Nanobody changes against a GntR family regulator

Our target is a GntR family transcriptional regulator from Actinomycetes, possibly just one domain of it: MPRPAIEPPTPTGSTGLRLAPLDTSVDSHLQIKEVVYRRLVRAIVELELEPGRQLRERQLAEQMGVSKTPIREAIVRLEKEGLVTVAPYRGAIVRGYSHSDIREIYELRELLEGFCARRAAMQINDSDETDLRANVRRSRALLDQGATDDIPGLFDEFDRILYRQAAGHRIGGLLVELDLHLERLGNLTVGVPGRLDASVRQHEEIVTAITKRDPGAAEAACREHIRSVFADLINALPEQLTRISPA

Our starting nanobody, numbered sequentially like the target: QVQLVESGGGVVQAGGSLRLSCAASGSTSGIFIMAWYRQAPGNVRRLVAAIYKGGTITNYEDSVRGRFTISRDNAENTVSLQMNSLKPEDTAIYYCNVKIKGVRGFYSTDSWGQGTQVTVSS

The predicted pose of the binder on its target:
Amino acid sequence: MPRPAIEPPTPTGSTGLRLAPLDTSVDSHLQIKEVVYRRLVRAIVELELEPGRQLRERQLAEQMGVSKTPIREAIVRLEKEGLVTVAPYRGAIVRGYSHSDIREIYELRELLEGFCARRAAMQINDSDETDLRANVRRSRALLDQGATDDIPGLFDEFDRILYRQAAGHRIGGLLVELDLHLERLGNLTVGVPGRLDASVRQHEEIVTAITKRDPGAAEAACREHIRSVFADLINALPEQLTRISPA
Amino acid sequence: QVQLVESGGGVVQAGGSLRLSCAASGSTSGIFIMAWYRQAPGNVRRLVAAIYKGGTITNYEDSVRGRFTISRDNAENTVSLQMNSLKPEDTAIYYCNVKIKGVRGFYSTDSWGQGTQVTVSS
């Protein structure tokens, strides 16, 4: 990252073009609503606001030290992203996940991540390919040693490398929204013995197809991996969660 | 990392009760789920009960529902499993588990205890 060497002298045209100091009243409102939204997203994803929790605008405004307007605007955005449902006379409720919700999320995951794996096989750069190979080798080594604590972080790294293969593509926004749900589902699921072993093997299969530059095989391997994860996930969710989600 | 210390296992007659306890220490602020798993001889490790950070959502294996109660004390970072009306089929090694931070989808950073033996004699 370049450091600025020197500040340029007074810009040409400064009389007709001026970069005024930010209007803190207007800019503070815009920044406040983004801060409120991000805080609520983190609270929902990290289970501070559990599924079924009613979001009371006045209470949230008090807790965050803001007016109700940025709260209401954040709730609209949360509803569009499927984290909250707004019902007549009940207000905003933090959504859980029905079986159907999870299946739909994983159908999207399968399609979008399969596309990323396909693009990887066609055009992954040398640095990212090296990183993927190193990632699966390290995951395998840790699994074989029984030193499994760091493996989930390696899976996250794997997915970030795959998501980079869609850089600049219009699906990027869909991947960001999907990622919120995937992180939240990860926080809501209990561990399933054998899932780490299965995922290491399946990641190796994906990387093999990418390394061979076989886009069809890479996509197919990734989609099969996601279907396998879904099958285990559905058995790892509490029954209480699925009963809360239809609000 | 998180270290887990289990206690409360032992031998008990069928129909009796035991209380398992697990204390978490270390980097505990990120714990989302505390849980008990068990592994009977020749079987895979299976979830017995889980309790979420907020304390209101719980999950129980069907065979223990109504007999076992999971609870957590967030101030002490402990999880307990009250096991009542014990049966010989509850005999297993019981493991404390904490899910420290979710990683996308199904993956998480977990910590496991060493296990404590519960033996229910007929």
């Amino acid at each position: 990252m370049p450091r600025p060497a020197i500040e340029p002298p007074t810009p040409t045209g400064s009389t007709g073009l001026r970069l005024a100091p930010l209007d803190t009243s207007v800019d503070s409102h815009l920044q406040i609503k983004e801060v409120v939204y991000r805080r609520l997203v983190r609270a929902i994803v990290e289970l501070e606001l559990e599924p079924g929790r009613q979001l009371r605008e006045r209470q949230l405004a008090e807790q965050m030290g803001v007016s109700k307007t940025p709260i209401r605007e954040a709730i609209v955005r949360l509803e569009k992203e499927g984290l909250v449902t707004v019902a007549p006379y009940r207000g905003a409720i933090v959504r859980g996940y029905s079986h159907s919700d999870i299946r739909e999320i994983y159908e999207l995951r399968e399609l979008l991540e399969g596309f990323c794996a396909r693009r990887a096989a066609m055009q992954i750069n040398d640095s990212d390919e090296t990183d993927l190979r190193a990632n699966v080798r390290r995951s395998r080594a840790l699994l074989d040693q029984g030193a499994t604590d760091d493996i989930p972080g390696l899976f996250d790294e794997f997915d970030r490398i795959l998501y980079r293969q869609a850089a600049g593509h219009r699906i990027g926004g869909l991947l960001v929204e999907l990622d919120l749900h995937l992180e939240r589902l990860g926080n809501l699921t209990v561990g399933v013995p054998g899932r780490l072993d299965a995922s290491v093997r399946q990641h190796e299969e994906i990387v093999t197809a990418i390394t061979k530059r076989d886009p069809g095989a890479a996509e197919a391997a990734c989609r099969e991996h996601i279907r396998s994860v879904f099958a285990d996930l559905i058995n790892a969710l509490p029954e209480q969660l699925t009963r809360i989600s239809p609000a | 990392q998180v270290q887990l210390v289990e206690s409360g296992g032992g031998v008990v007659q069928a129909g009796g009760s035991l209380r398992l306890s697990c204390a978490a220490s270390g980097s505990t602020s990120g714990i989302f789920i505390m849980a008990w798993y068990r592994q009977a001889p020749g079987n895979v490790r299976r979830l017995v009960a889980a309790i979420y950070k907020g304390g209101t959502i719980t999950n129980y294996e069907d065979s223990v529902r109504g007999r076992f109660t999971i609870s957590r004390d967030n101030a002490e970072n402990t999880v307990s499993l009250q096991m009542n009306s014990l049966k010989p089929e509850d005999t297993a090694i019981y493991y404390c588990n904490v899910k420290i931070k979710g990683v996308r989808g199904f993956y998480s950073t977990d910590s496991w205890g060493q296990g404590t033996q519960v033996t229910v004699s007929s």

Nothing here was tested at the bench; every structure and every effect on binding is a model's prediction.

We begin with Y52R and G102V in the nanobody. Y52, in CDR2, lies against the target's L188 and P238 and hydrogen-bonds to the L188 backbone, while G102, in CDR3, only grazes target N187. The predicted call: better. Arginine keeps the backbone bond and rests on target L47, and valine settles against G186 and N187. Either could be improving the fit, and both enter our working design.

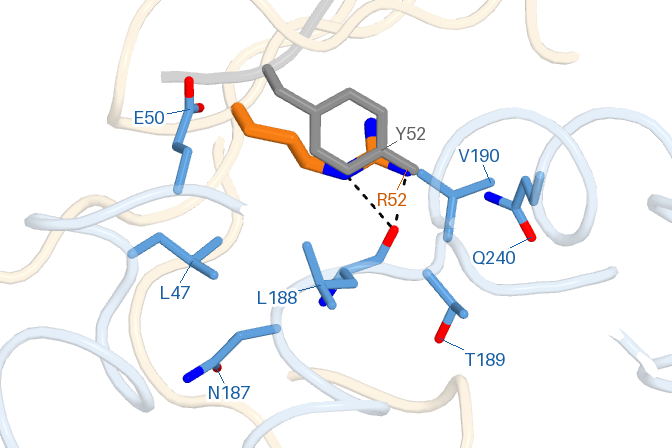
Y52R near target L47, N187 and L188, with the old side chain gray, the new one orange and target residues blue. Throughout, dashed lines are the polar contacts of just the one model drawn; the text counts only contacts that most of the models share.

Next come G54K and R104F. In CDR2, the G54 backbone bonds to target E50. In CDR3, R104 forms salt bridges with target E113 and D179, bonds to Y163 and touches D159 and L182, though it sits near the positive R109. I'd call this mutant a heavy loser for predicted binding. It has no reliable pose, so I can only speculate: lysine may crowd the loop, or phenylalanine may leave an acidic patch without a partner. We keep neither.

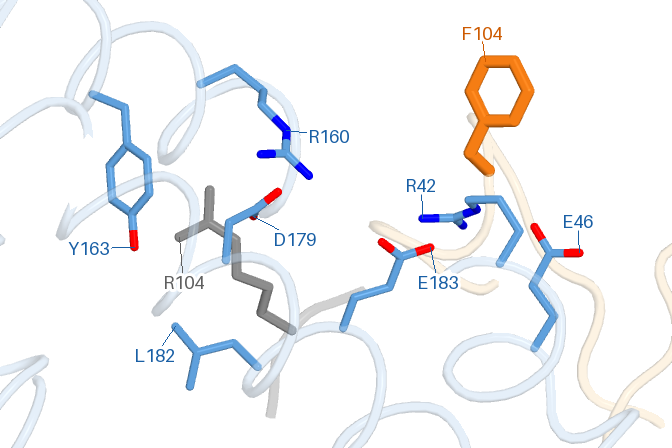
R104F laid onto the earlier design's pose, near target Y163, D179 and L182.

Now take T109G, a CDR3 threonine that just brushes target D149 and P152. Relative to the working design, it seems to disfavor the modelled complex. Glycine makes no lasting contact, and nearby F106 gains target F155 but loses V192 and D232, while R104 stops resting on Y163. Perhaps the more flexible loop rearranges, though the contacts give no firm explanation. Threonine stays.

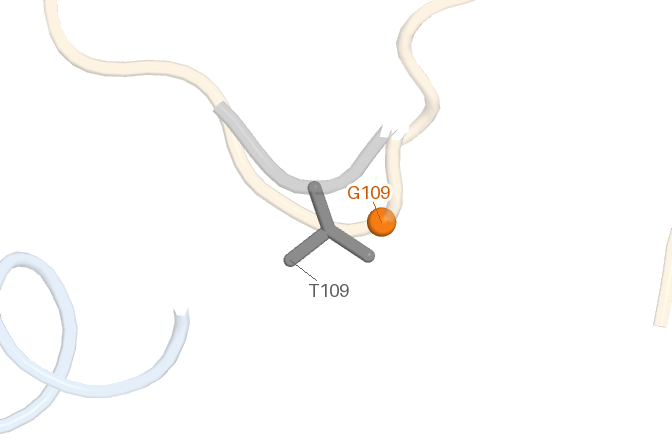
T109G, with the old binder laid onto the new pose and no target residue close enough to draw.

In CDR1 we try F32I, where the phenylalanine leans on target E46 and N187. The predicted call: better. Isoleucine touches the same residues, and the differences appear in CDR2: R52 bonds to the target's N187 backbone, K53 pairs with E46 and the T56 backbone bonds to Q240, although G54 loses its bond to E50. My inference is that this compact, branched side chain lets the neighboring loop seat more comfortably. We carry it forward.

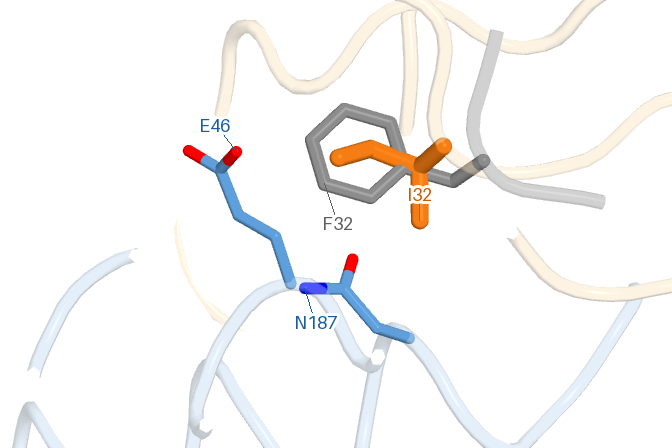
F32I beside target E46 and N187.

The next mutant combines I100L and Y107H in CDR3. I100 has no regular partner on the target, while Y107 lies against target P152, F155 and L196 and bonds to S199. I'd call the pair a winner for predicted binding. Leucine also has no regular partner, and histidine preserves the packing without the S199 bond. So that bond looks dispensable, but the contacts don't explain the gain. Both changes join the working design.

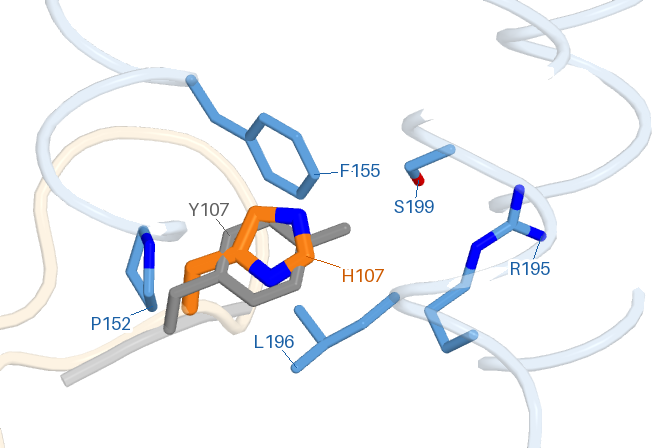
Y107H among target P152, F155, L196 and S199.

What about R52Y with V102G, restoring the starting residues? R52 currently touches target L47 and bonds to the N187 and L188 backbone, and V102 sits on G186 and N187. Relative to the working design, this seems to disfavor the predicted complex. The pose moves. Tyrosine packs on L47, L188 and P238 and keeps only the L188 bond, glycine bonds to N187 through its backbone, and K53 trades target E46 for E48. The arginine and valine pair appears to fit better, so we retain it, still unable to divide the credit.

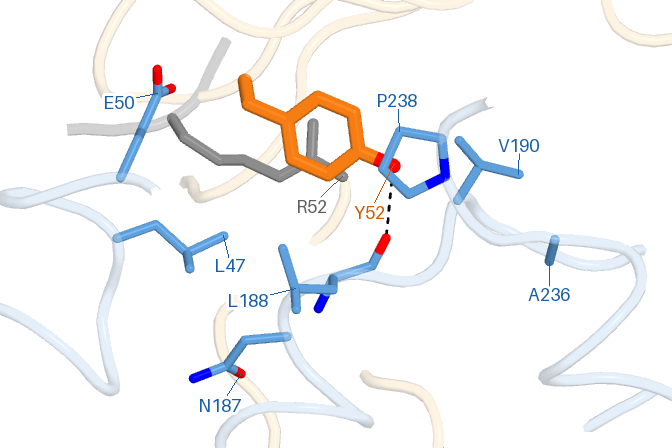
R52Y near target L47, N187, L188 and P238.

Now G54S, on its own. At this stage the glycine makes a backbone-to-backbone hydrogen bond with target L47. The predicted call: much worse. Serine bonds to target E50, but the pose shifts, I32 and K53 lose their hold on E46, and R52 loses its N187 bond. A new hydrogen bond can be a poor bargain if the loop has to move to make it. We keep glycine.

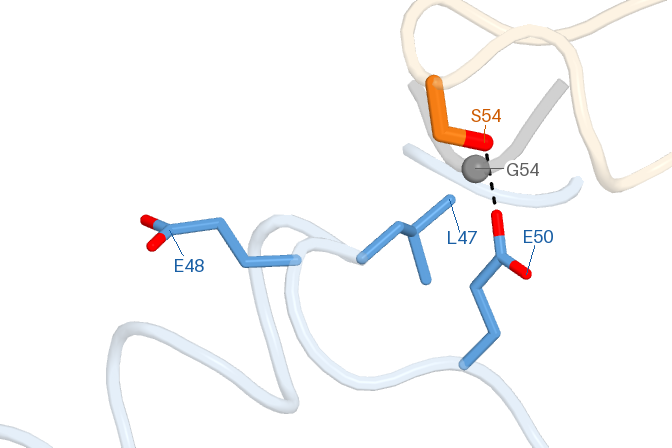
G54S beside target L47, E48 and E50.

G54L puts a hydrophobic side chain on that same glycine, the backbone partner of target L47. I'd call it a loser for predicted binding, by a wide margin. Leucine only skims target L47 and E48, and again the pose moves. I32 leaves E46, R52 loses N187, and the nanobody's own framework L47 comes off target V190. Since polar and hydrophobic replacements both suffer, I infer that the turn needs glycine's small size or backbone freedom, and it stays.

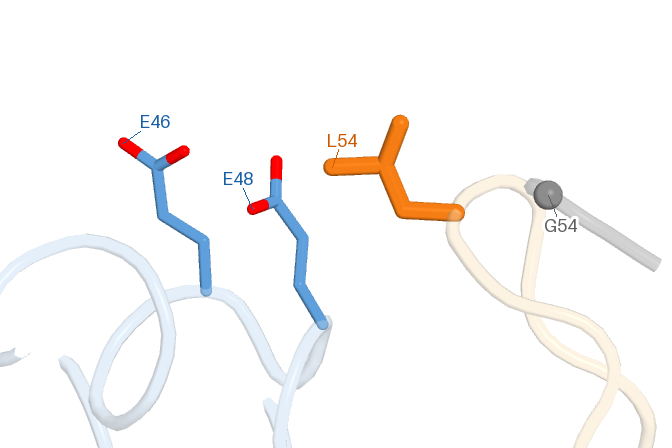
G54L, with the old binder laid onto the new pose, near target E46 and E48.

Further along CDR2 is N59S. The asparagine makes only glancing contact with target V190, A236 and P238. Relative to the working design, it seems to leave predicted complex formation essentially unaffected. Serine still brushes P238, suggesting that little depends on this side chain. We stay with asparagine.

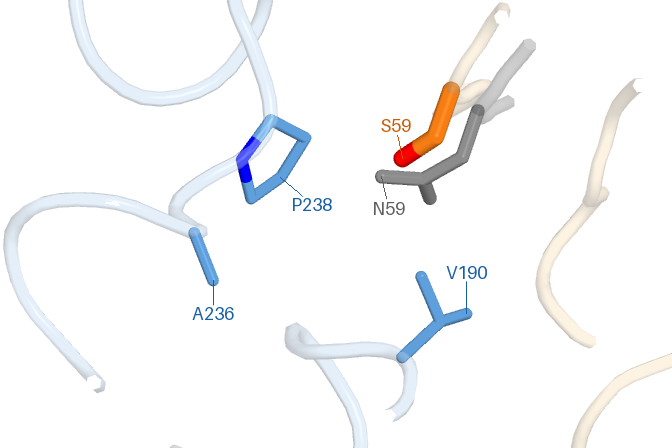
N59S near target V190, A236 and P238.

With R52S we replace the arginine that rests on target L47 and bonds to the N187 and L188 backbone. The predicted call: much worse. Serine still touches L47 and finds E50, but those backbone bonds disappear and the pose shifts. V102 comes away from target G186 and N187, and I57 loses its bond to E50. Arginine and tyrosine can both reach the L188 backbone; serine is probably too short. Arginine remains.

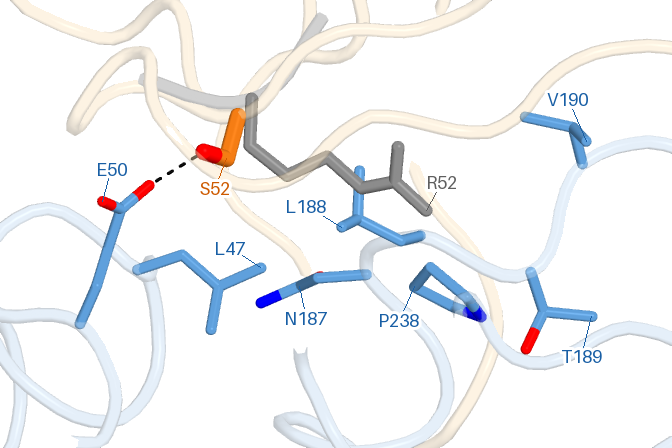
R52S near target L47, E50, N187 and L188.

Consider I33K with T56Y. In CDR1, I33 packs against target N187 and V190. In CDR2, T56 bonds to target E50 and Q240 through its backbone, and to E50 through its hydroxyl too. I'd call this a major loser for predicted binding, and no trustworthy pose emerges. A charge against V190 could be costly, as could a bulky ring among those close hydrogen bonds. We can't tell which, and we drop both.

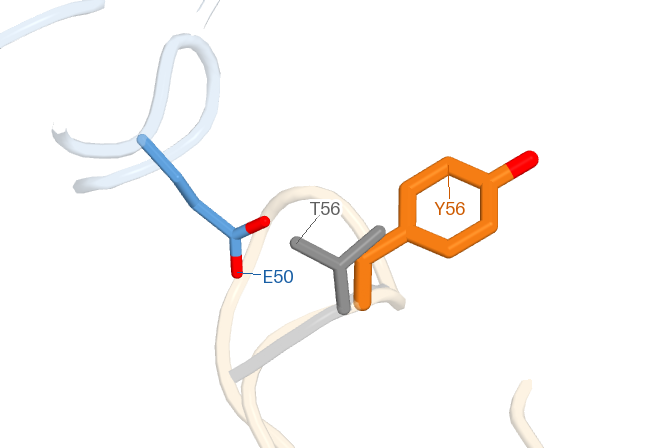
T56Y laid onto the earlier design's pose, beside target E50.

This mutant carries K53R, T109G and D110E. K53 forms a salt bridge with target E46 and touches E48, while T109 and D110 have no persistent target contact. Relative to the working design, the trio seems to favor the predicted complex. Arginine keeps the salt bridge and spreads over L47 as well as E48. The G54 and T58 backbones gain bonds to target E50 and Q240, respectively, though R52 loses N187. Arginine's broad, charged tip plausibly suits this acidic loop, but it isn't tested alone, and positions 109 and 110 still make no steady contact. All three go forward, including T109G, which hurt by itself in an earlier background.

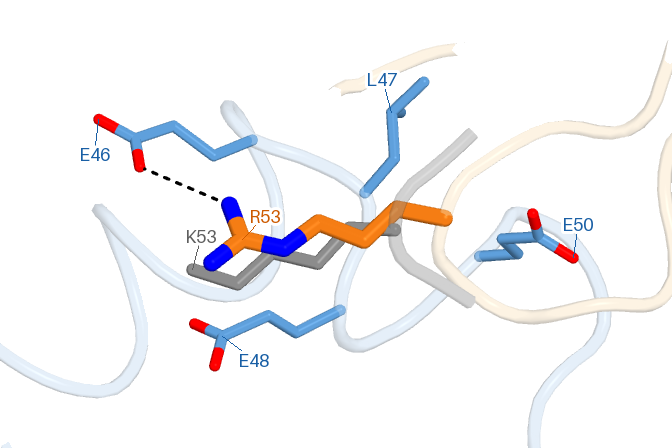
K53R beside target E46, L47, E48 and E50.

Next, R52Y comes with S108R. R52 now lies on target L47 and P238 and bonds to the L188 backbone; S108, in CDR3, has no stable partner. The predicted call: worse. Tyrosine keeps those contacts and adds packing on L188, while the new arginine merely grazes target P152. Meanwhile V103 and F106 lose P152, and R104 comes off F155. A disturbed CDR3 may be responsible, though tyrosine has now featured in two setbacks. Neither change is kept.

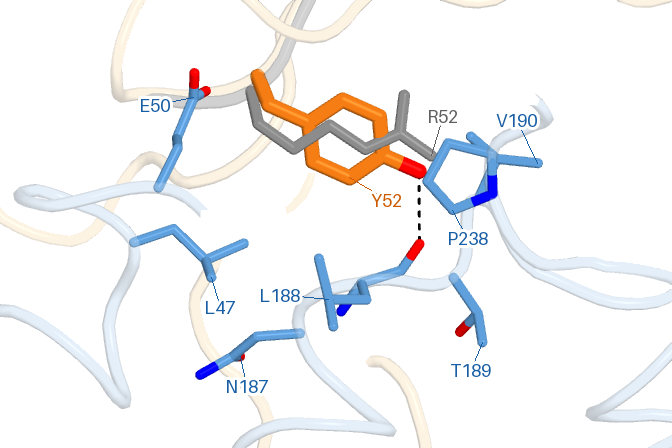
R52Y among target L47, L188 and P238.

We turn to R104W. Here the arginine forms salt bridges with target D159 and D179, bonds to Y163 and packs along F155, D156 and D159, still close to R109. I'd call it a big loser for predicted binding. Tryptophan lies against D156, D159, R160 and Y163, but the salt bridges and the hydrogen bond are gone. It seems aromatic bulk can't replace positive charge in this acidic patch, which also fits the earlier mutant containing R104F. We keep arginine.

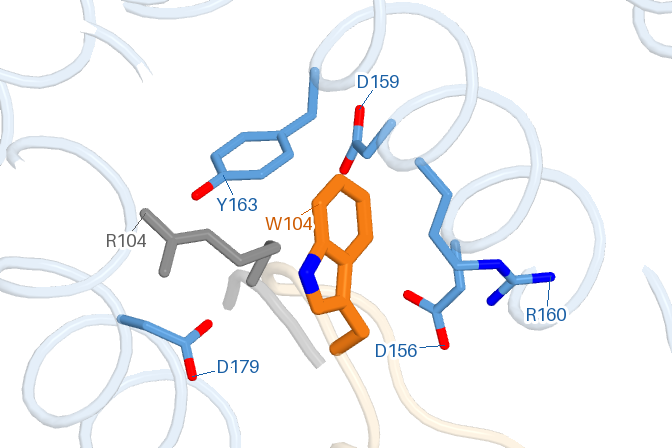
R104W, with the old binder laid onto the new pose, among target D156, D159, Y163 and D179.

Now we pair I32L with V103F. I32 rests on target E46 and N187, and V103, in CDR3, on P152. Relative to the working design, this seems to strongly disfavor the modelled complex. Leucine hardly reaches its partners, and phenylalanine lies against F155, D156 and D159 instead of P152. I33 and K99 also lose target V190. Looser CDR1 packing or a ring crowding the acidic patch could each be at fault, and both changes are set aside.

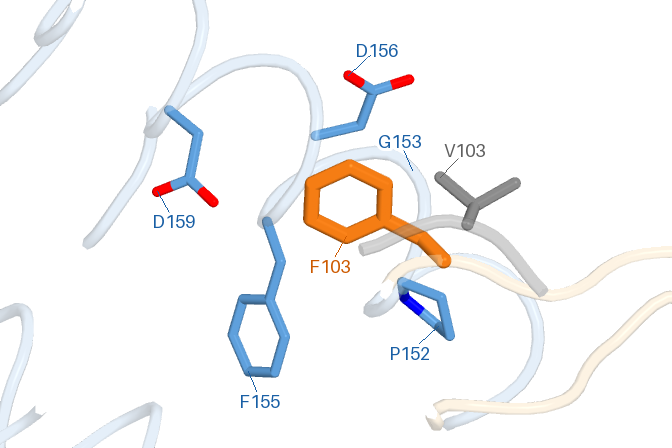
V103F near target P152, F155, D156 and D159.

Then there is I32F with K101W. I32 touches target E46 and N187, while K101, in CDR3, forms a salt bridge with E46 despite the target's nearby R42. The predicted call: much worse. Phenylalanine keeps the same partners, but tryptophan finds no steady contact, and I33 and K99 again lose V190. Losing the salt bridge probably matters, although phenylalanine already fared worse than isoleucine on its own. We take neither.

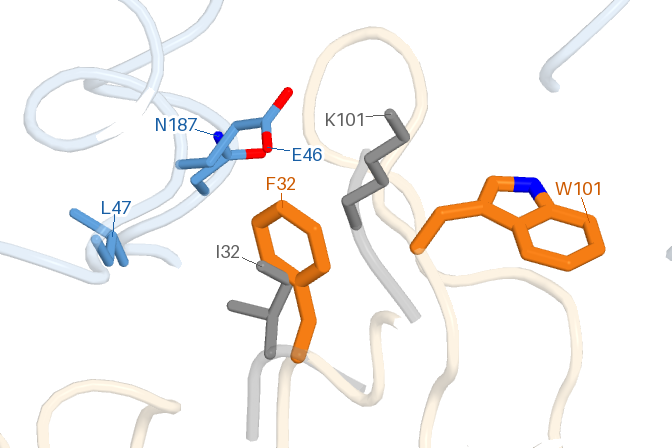
I32F and K101W near target E46, L47 and N187.

Our best design is therefore the working design carrying F32I, Y52R, K53R, I100L, G102V, Y107H, T109G and D110E. It is predicted to bind far better than the start, with a confidently modelled interface: QVQLVESGGGVVQAGGSLRLSCAASGSTSGIIIMAWYRQAPGNVRRLVAAIRRGGTITNYEDSVRGRFTISRDNAENTVSLQMNSLKPEDTAIYYCNVKLKVVRGFHSGESWGQGTQVTVSS

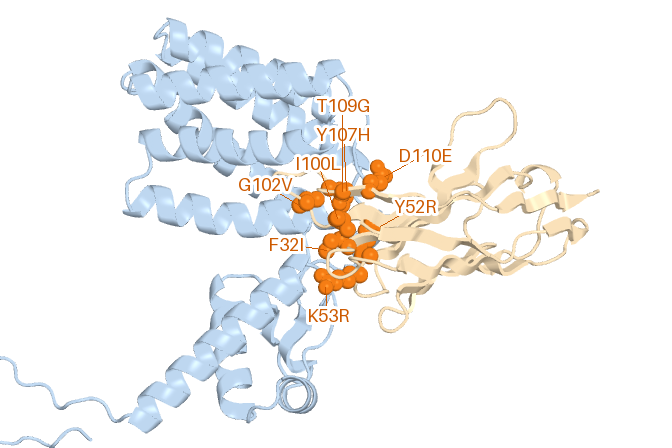
The whole final complex, with the target pale blue, the binder pale orange and side chains that differ from the start as orange spheres.

So what does this target want? The predictions favor positive charge facing its acidic patches: nanobody R104 toward target D159 and D179, and, on less direct evidence, R53 and K101 toward E46. They favor isoleucine at 32 against target E46 and N187, and a long hydrogen-bond donor at 52, with arginine the best supported, reaching the L188 backbone. Glycine at 54 appears to let CDR2 lie close, so that the stretch through 58 can bond to target L47, E50 and Q240.

Around these, the favored design places modest hydrophobic side chains at 33, 102 and 103, against target V190, N187 and P152 respectively, and F106 against F155 and L196, though none of these is tested alone. Position 59 tolerates serine. The predictions argue against adding a side chain at 54, shortening 52 to serine or trading the charge at 104 for a ring. From combined changes only, they also suggest caution with lysine at 33 and with large aromatics at 56, 101 and 103.